Q: The target is an Hpt domain-containing protein from Aquamicrobium: MNKGRHMASSGHAMESCGKVPASPVDLVHLERQTMGDRQLQSEVLNLLAEQARSTSLRVGSASPEERAAMAHGLKGAARGVGAFALADCADALEREPEVEQHRKRLEQAVAEFLNFLLRWEQQP

The starting nanobody, numbered sequentially along its chain, is: QLQLVESGGGLVQAGGSMRLSCAASRNLILLVAGWHRQAPGKQRELVAKIKKSKTDFADSVKGRFTISRDNTKNTVYLQMNSLKVEDTAVYYCAALAKPSLRLYWGQGTQVTVSS

Structure prediction before any mutation:
Amino acid sequence: MNKGRHMASSGHAMESCGKVPASPVDLVHLERQTMGDRQLQSEVLNLLAEQARSTSLRVGSASPEERAAMAHGLKGAARGVGAFALADCADALEREPEVEQHRKRLEQAVAEFLNFLLRWEQQP
Amino acid sequence: QLQLVESGGGLVQAGGSMRLSCAASRNLILLVAGWHRQAPGKQRELVAKIKKSKTDFADSVKGRFTISRDNTKNTVYLQMNSLKVEDTAVYYCAALAKPSLRLYWGQGTQVTVSS
């Protein structure tokens, strides 16, 4: 449902990428994907975090082909976890890897996800 | 190109036993695996899950079902004992796996328990 809201007009993937979501991670989706295992939720969030950090560090100096490949992998992992805003930014960069605005928005989405993860890990 | 292949299922009398198998592709590193079931007109529900050696079960099957994993075959098993008519459902294997972080599903297998 949230994904449909972000696609109110044409170019939905790129338009959703530029918007600040209510939550960087859909926790209902994450619960379903991890079969209710809280420790596994932490593990997969941290696996995504490591991939997101690596991508953010490398994407600026990467060729368009390398950017598309990194974005493809990050898009898949983000969708699996429920980080749909991050996934939309990765999709936009995958589709148009030479567009610098897509790179910048991806880096911002990574930062927002990492900030969410810090808050999430502080909860009992 | 199936990532999870289910086998087993069929017709069994109440009180009987049945074993379901779910073979995962060798390239998948399973983070958690489980069995869900869907009876006619009902929502799909998690029946059993296994993460490494830790297992967990729906209350309705505790003590009757066990779940295990053979890492050499990358296969997960559901042993169902003391079956009841209310266990009748389509059973689906599911697994969350690396490297994709995707939840994979099998095609489902019918289990029918007759009185």

A: All structures and binding effects discussed here are computed predictions, not measurements.

Q: The first step is L31M in CDR1, where the leucine rests against target L40. Is the variant expected to keep, gain or lose binding?

A: It is predicted to gain binding and becomes the parent, the design on which further substitutions are made. Methionine retains target L40 and reaches V44 and L47, although binder L96 loses target T34 and binder K98 loses target L47. The longer, flexible chain probably suits this hydrophobic helix face.

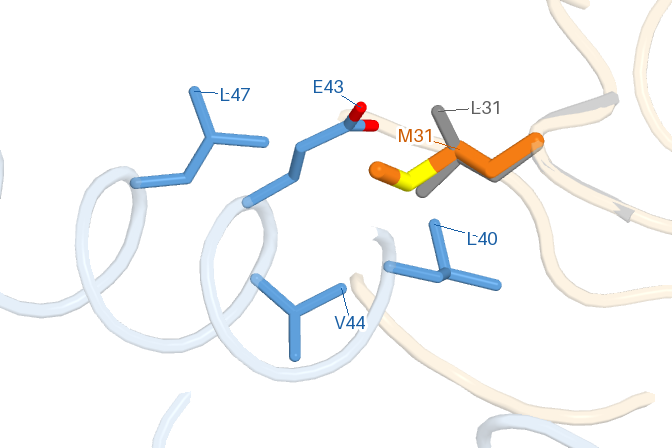
L31M, with the old side chain gray, the new one orange, and target L40, E43, V44 and L47 blue. In every panel, a dashed line is a polar contact in that particular model; the description keeps to bonds found in a majority of the models.

Q: G34 in CDR1 only grazes target M35. Would G34A tighten or loosen the grip?

A: Neither, by prediction, so the parent stays. Alanine packs against target M35, and binder K49 and K98 pick up contacts. However, binder H36 and L46 lose M35, and K49 loses its hydrogen bond to that residue's backbone. The gains and losses may cancel.

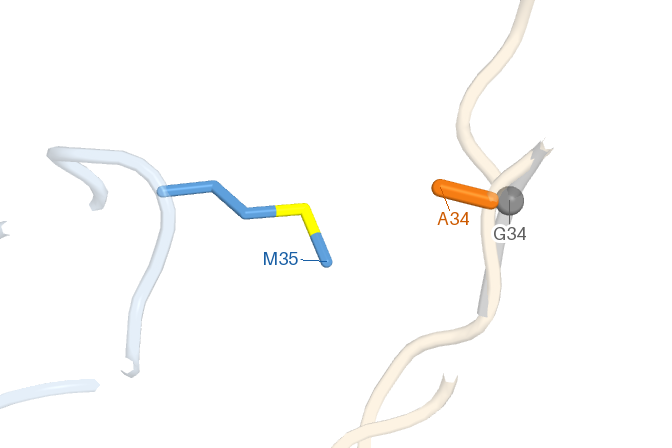
G34A beside target M35, with the parent laid onto the new pose.

Q: R102 in CDR3 brushes target Q33. For R102T, which way does binding move?

A: No real change is predicted, and the parent keeps arginine. Threonine makes no lasting target contact, so this position seems to contribute little.

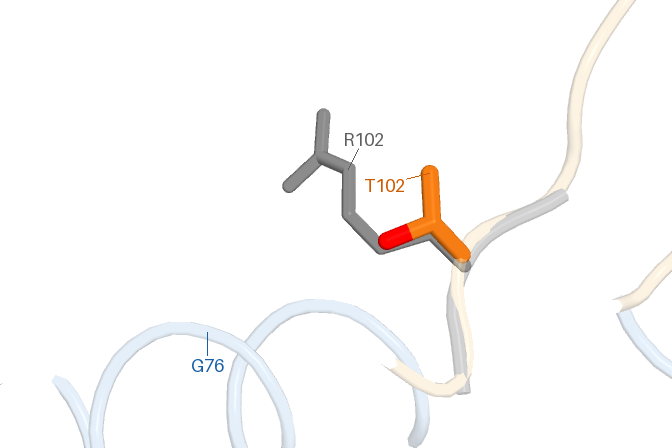
R102T, shown with target G76.

Q: K51 in CDR2 lies against target D37 and L40, with a salt bridge to D37 and a hydrogen bond to Q39. Should K51R keep, gain or lose binding?

A: A gain is predicted, and K51R is carried forward. Arginine stays on target L40 and trades the D37 and Q39 contacts for a salt bridge to E43, which binder M31 now touches too. Its longer reach and broad charged group may suit this acidic patch.

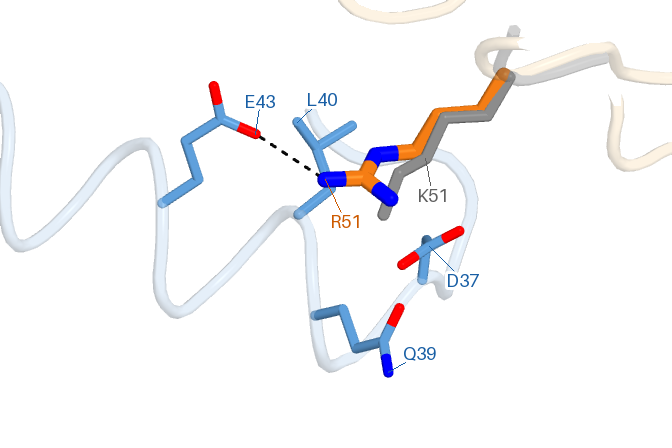
K51R among target D37, Q39, L40 and E43.

Q: V32 in CDR1 sits against target M35 and L40. Would V32L tighten or loosen the hold?

A: The modelled hold loosens, so valine stays. Leucine adds target T34, and binder R51 gains a hydrogen bond to target Q39. These contacts do not explain the loss, though a larger side chain may fit less comfortably.

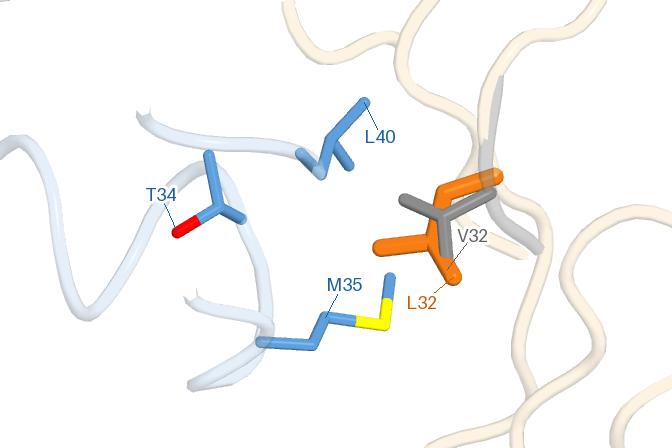
V32L beside target T34, M35 and L40.

Q: A97 in CDR3 has no stable contact with the target. Give the direction of any binding change for A97N.

A: Steeply downward, in the prediction. Asparagine finds no steady partner either, but the nanobody shifts. Binder M31 leaves target L40, E43 and V44, while CDR3 gains contacts with target V44, L47 and V81. The effect may be indirect, through the loop's shape.

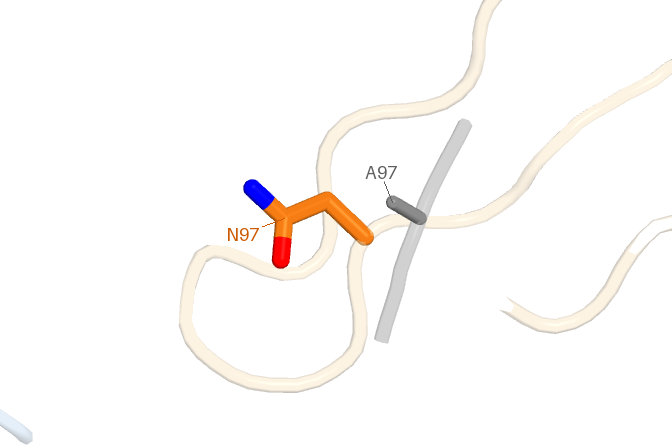
A97N, with no target residue near enough to draw.

Q: V32L/L103Q changes the valine on target M35 and L40 and a CDR3 leucine on target Q33. Is binding expected to hold, rise or fall?

A: It is expected to fall sharply. Binder L32 adds target T34, binder Q103 still lies against target Q33, and binder L101 reaches target V81. V32L alone costs less, suggesting that glutamine adds a penalty in this setting, but the contacts do not show why.

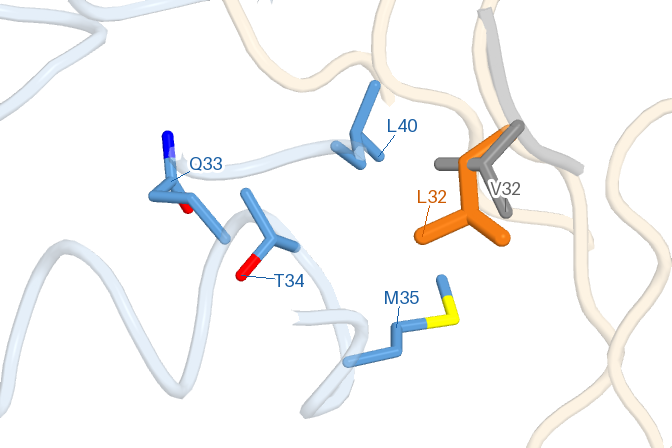
V32L in the double variant, with target Q33, T34, M35 and L40.

Q: K98 in CDR3 lightly touches target E43 and L47. Would K98P tighten or loosen the grip?

A: Loosen it greatly, the prediction says. Proline has no persistent target contact, although binder L101 gains target V81. It removes a positive charge near target E43 and restricts the loop's backbone, and either could be responsible.

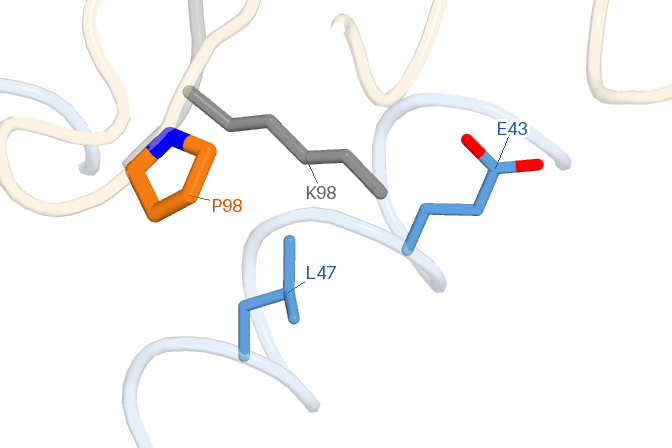
K98P near target E43 and L47.

Q: L96 in CDR3 leans on target L40. In which direction does L96T move binding, if any?

A: Predicted binding drops a long way. Threonine hydrogen-bonds to the backbone of target Q33 but gives up L40, and binder M31 loses target L47. With no other substitution, the new bond apparently cannot repay the lost hydrophobic packing.

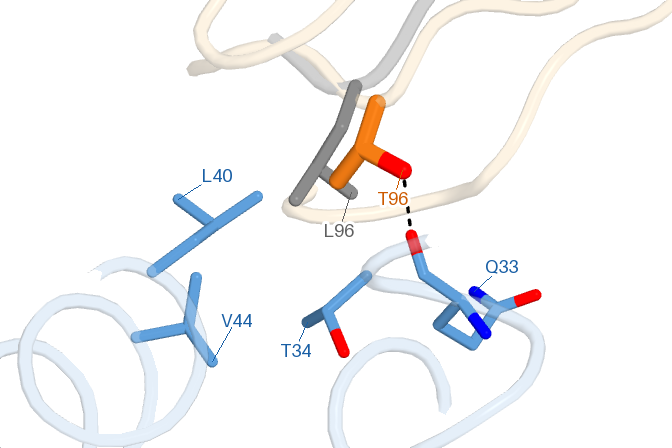
L96T with target Q33, T34, L40 and V44.

Q: V32L/L96T replaces residues that both touch target L40, the valine also meeting M35. Is the pair likely to keep, gain or lose binding?

A: A large loss is predicted. Binder L32 now lies on target L40 and E43, while binder T96 only skims target V44 and L47. Both L32 and framework L46 are off target M35, so weaker coverage of that methionine may contribute.

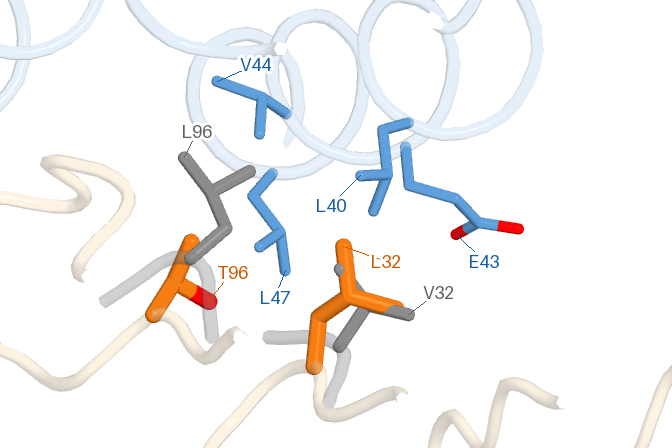
V32L/L96T with target L40, E43, V44 and L47, the parent laid onto the new pose.

Q: Binder M31 spans target L40, E43, V44 and L47. Would M31K strengthen or weaken the hold?

A: It is predicted to weaken it severely, and no reliable bound arrangement emerges. Despite the nearby target E43, a charge is probably poorly tolerated on this mostly hydrophobic patch.

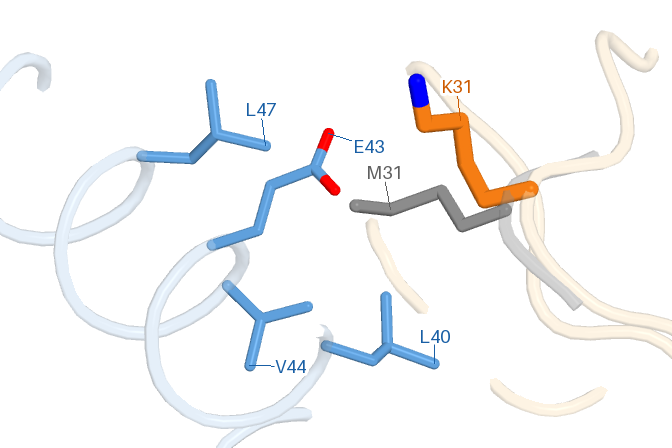
M31K laid onto the parent's pose, with target L40, E43, V44 and L47.

Q: In the parent, R102 has no steady partner and L103 rests on target Q33. Which way does binding go with R102T/L103Q?

A: Downward, as modelled. Neither new residue holds on to the target, and the pose shifts. Binder K49 and R51 form salt bridges to target D37, while binder M31 leaves target L40, E43 and V44. R102T was neutral in an earlier parent, which hints at L103Q without isolating it.

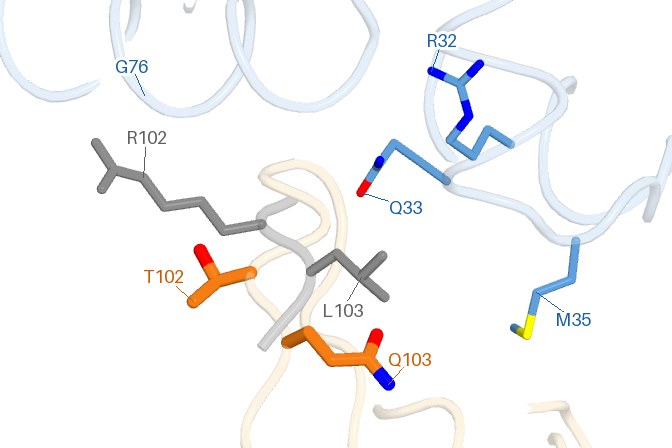
R102T/L103Q with target R32, Q33, M35 and G76.

Q: L96T/L103Q replaces the CDR3 leucines on target L40 and Q33, respectively. Should it keep, gain or lose binding?

A: It is predicted to gain binding and becomes the parent. Both new residues pack against target Q33 and hydrogen-bond to its backbone, and Q103 also bonds to the backbone of target R32. The nanobody shifts, so that its K49 and R51 form salt bridges to target D37, its K98 meets target L40, and its M31 leaves target L40, E43 and V44.

L96T fares badly alone, as does L103Q with other partners, so the benefit seems to belong to the pair. Together they may anchor the shifted pose well enough to repay the lost packing.

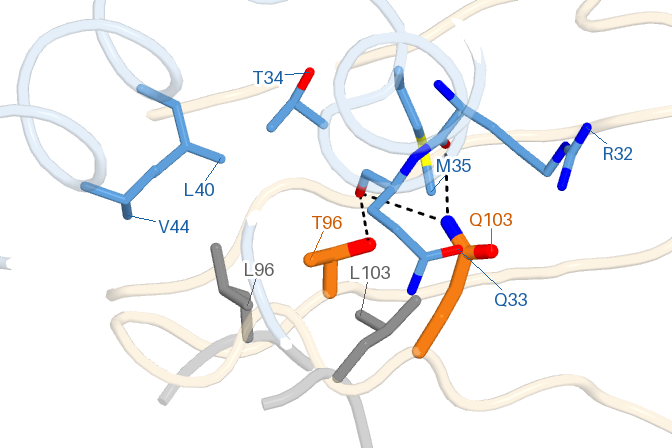
L96T/L103Q with target R32, Q33, T34, M35, L40 and V44.

Q: A94 in CDR3 just reaches target M35. Would A94Y tighten or loosen the grip?

A: The computed grip is far looser, with no trustworthy pose. There is probably too little room for an aromatic ring beside that methionine.

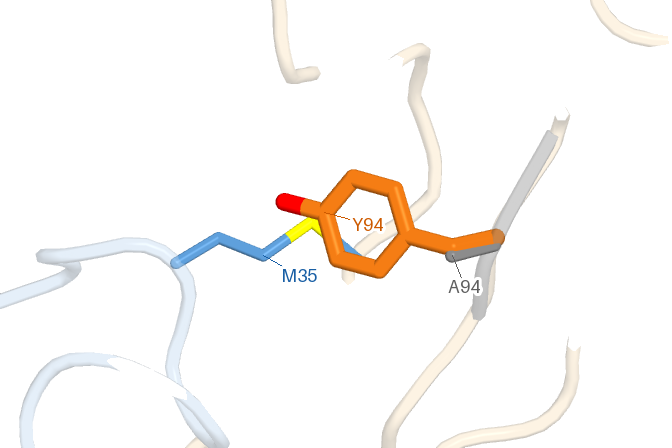
A94Y laid onto the parent's pose, beside target M35.

Q: Binder V32 still contacts target M35 and L40. What is the direction of any change with V32I?

A: Predicted binding declines. Isoleucine adds target T34 and D37, and binder K49 bonds to the backbone of target M35. But binder K49 and R51 lose their salt bridges to target D37, and binder K98 loses packing against target E43. As with leucine, extra bulk here seems to bring more contact without a better fit.

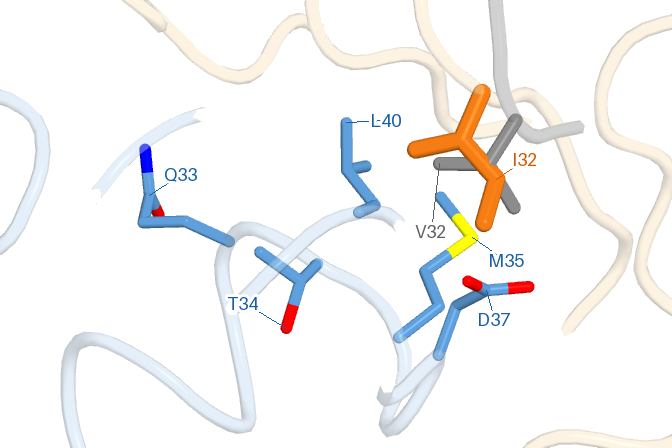
V32I with target Q33, T34, M35, D37 and L40.

Q: K49 in CDR2 lies along target M35 and forms a salt bridge with D37. Is K49H expected to keep, gain or lose binding?

A: It is expected to lose a great deal. Histidine retains target M35 but not the salt bridge, and binder K98 loses packing against target E43. Being shorter and mostly uncharged, histidine is probably a poor partner for the aspartate.

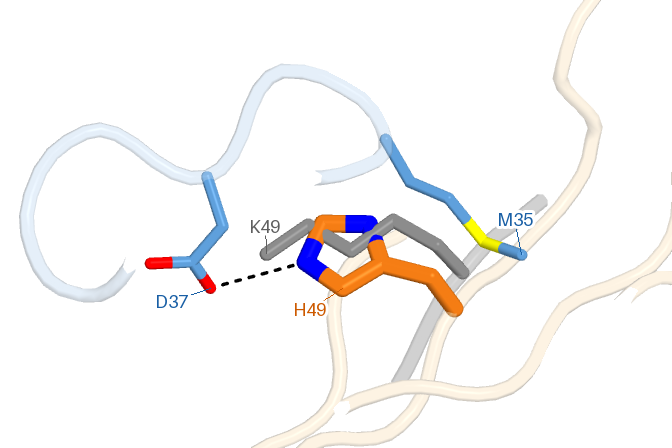
K49H beside target M35 and D37.

Q: A94W/S100Y alters CDR3 residues that faintly touch target M35 and G80, respectively. Would it tighten or loosen the hold?

A: Loosen it drastically, by prediction, leaving no dependable pose. Either ring could crowd the interface, and this step cannot separate their effects.

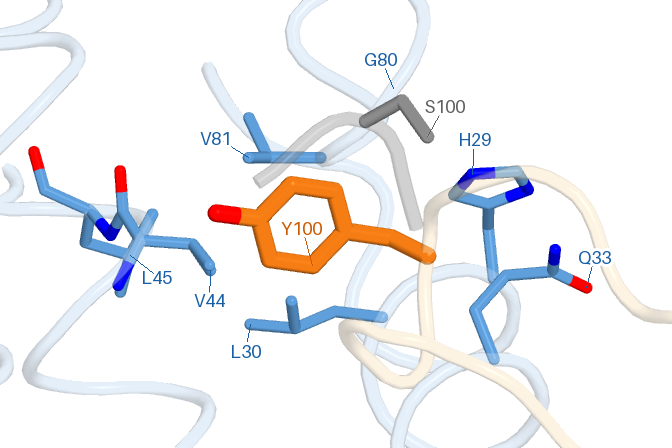
S100Y in the double variant, laid onto the parent's pose, with target H29, L30, Q33, V44, L45, G80 and V81.

Q: Binder R51 packs against target D37 and L40 and forms salt bridges with D37 and E43. Which way does R51H move binding?

A: Far downward, in the prediction. Histidine keeps that packing and hydrogen-bonds to target D37, but the salt bridges vanish and binder T96 no longer packs against target Q33. This position appears to need a long, positive side chain.

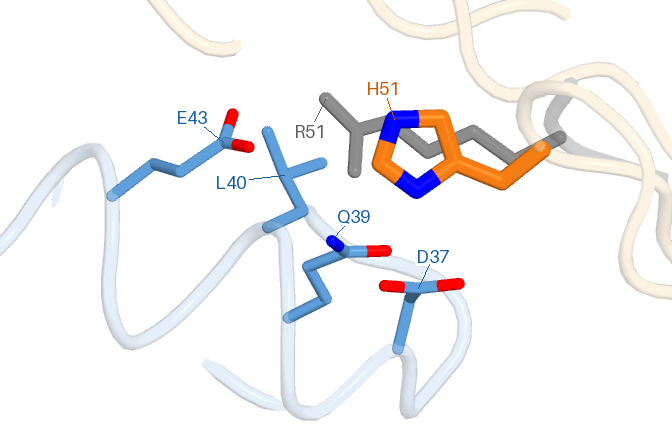
R51H among target D37, Q39, L40 and E43.

Q: Binder S100 grazes target G80. Is S100H likely to keep, gain or lose binding?

A: A heavy loss is predicted, and the pose is too uncertain to read contacts from. A ring may not fit where the loop approaches that glycine, which would also agree with the A94W/S100Y result.

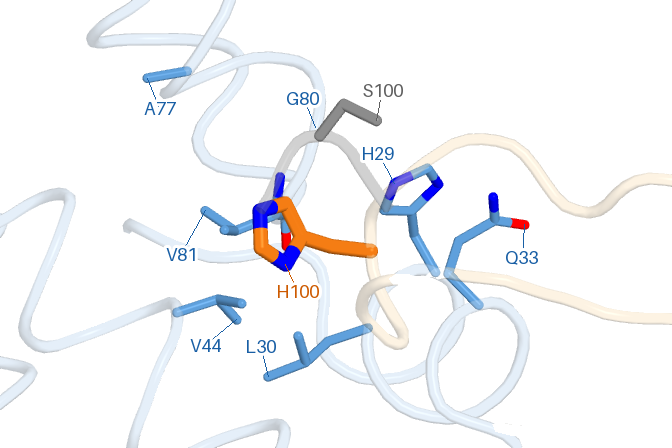
S100H laid onto the parent's pose, with target H29, L30, Q33, V44, A77, G80 and V81.

Q: Which design is best overall?

A: The one carrying L31M/K51R/L96T/L103Q, which has a confidently modelled interface and is predicted to bind far better than the starting nanobody: QLQLVESGGGLVQAGGSMRLSCAASRNLILMVAGWHRQAPGKQRELVAKIRKSKTDFADSVKGRFTISRDNTKNTVYLQMNSLKVEDTAVYYCAATAKPSLRQYWGQGTQVTVSS

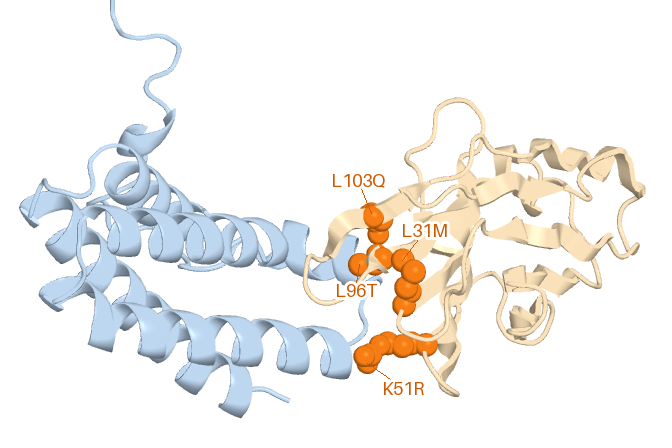
The whole final complex, with the target pale blue, the binder pale orange, and side chains that differ from the start as orange spheres.

Q: What does this target want from a binder?

A: The predictions favor long, positive side chains facing its acidic residues: binder K49 and R51 at target D37, and binder R51 and K98 at target E43. They also favor close packing, with binder V32, H36 and L46 around target M35, and binder L101 against target Q33, T34, L40, V44, G80 and V81. Polar binder T96 and Q103 are favored as a pair, hydrogen-bonding to the target backbone around R32 and Q33. Methionine at binder position 31 helps in the earlier pose, though it is not among the final design's main contacts.

On the binder, the predictions argue against enlarging V32, placing rings at 94 or 100, and using histidine at 49 or 51. In the earlier pose they also disfavor lysine at 31, asparagine at 97, proline at 98, and either half of L96T/L103Q without the other.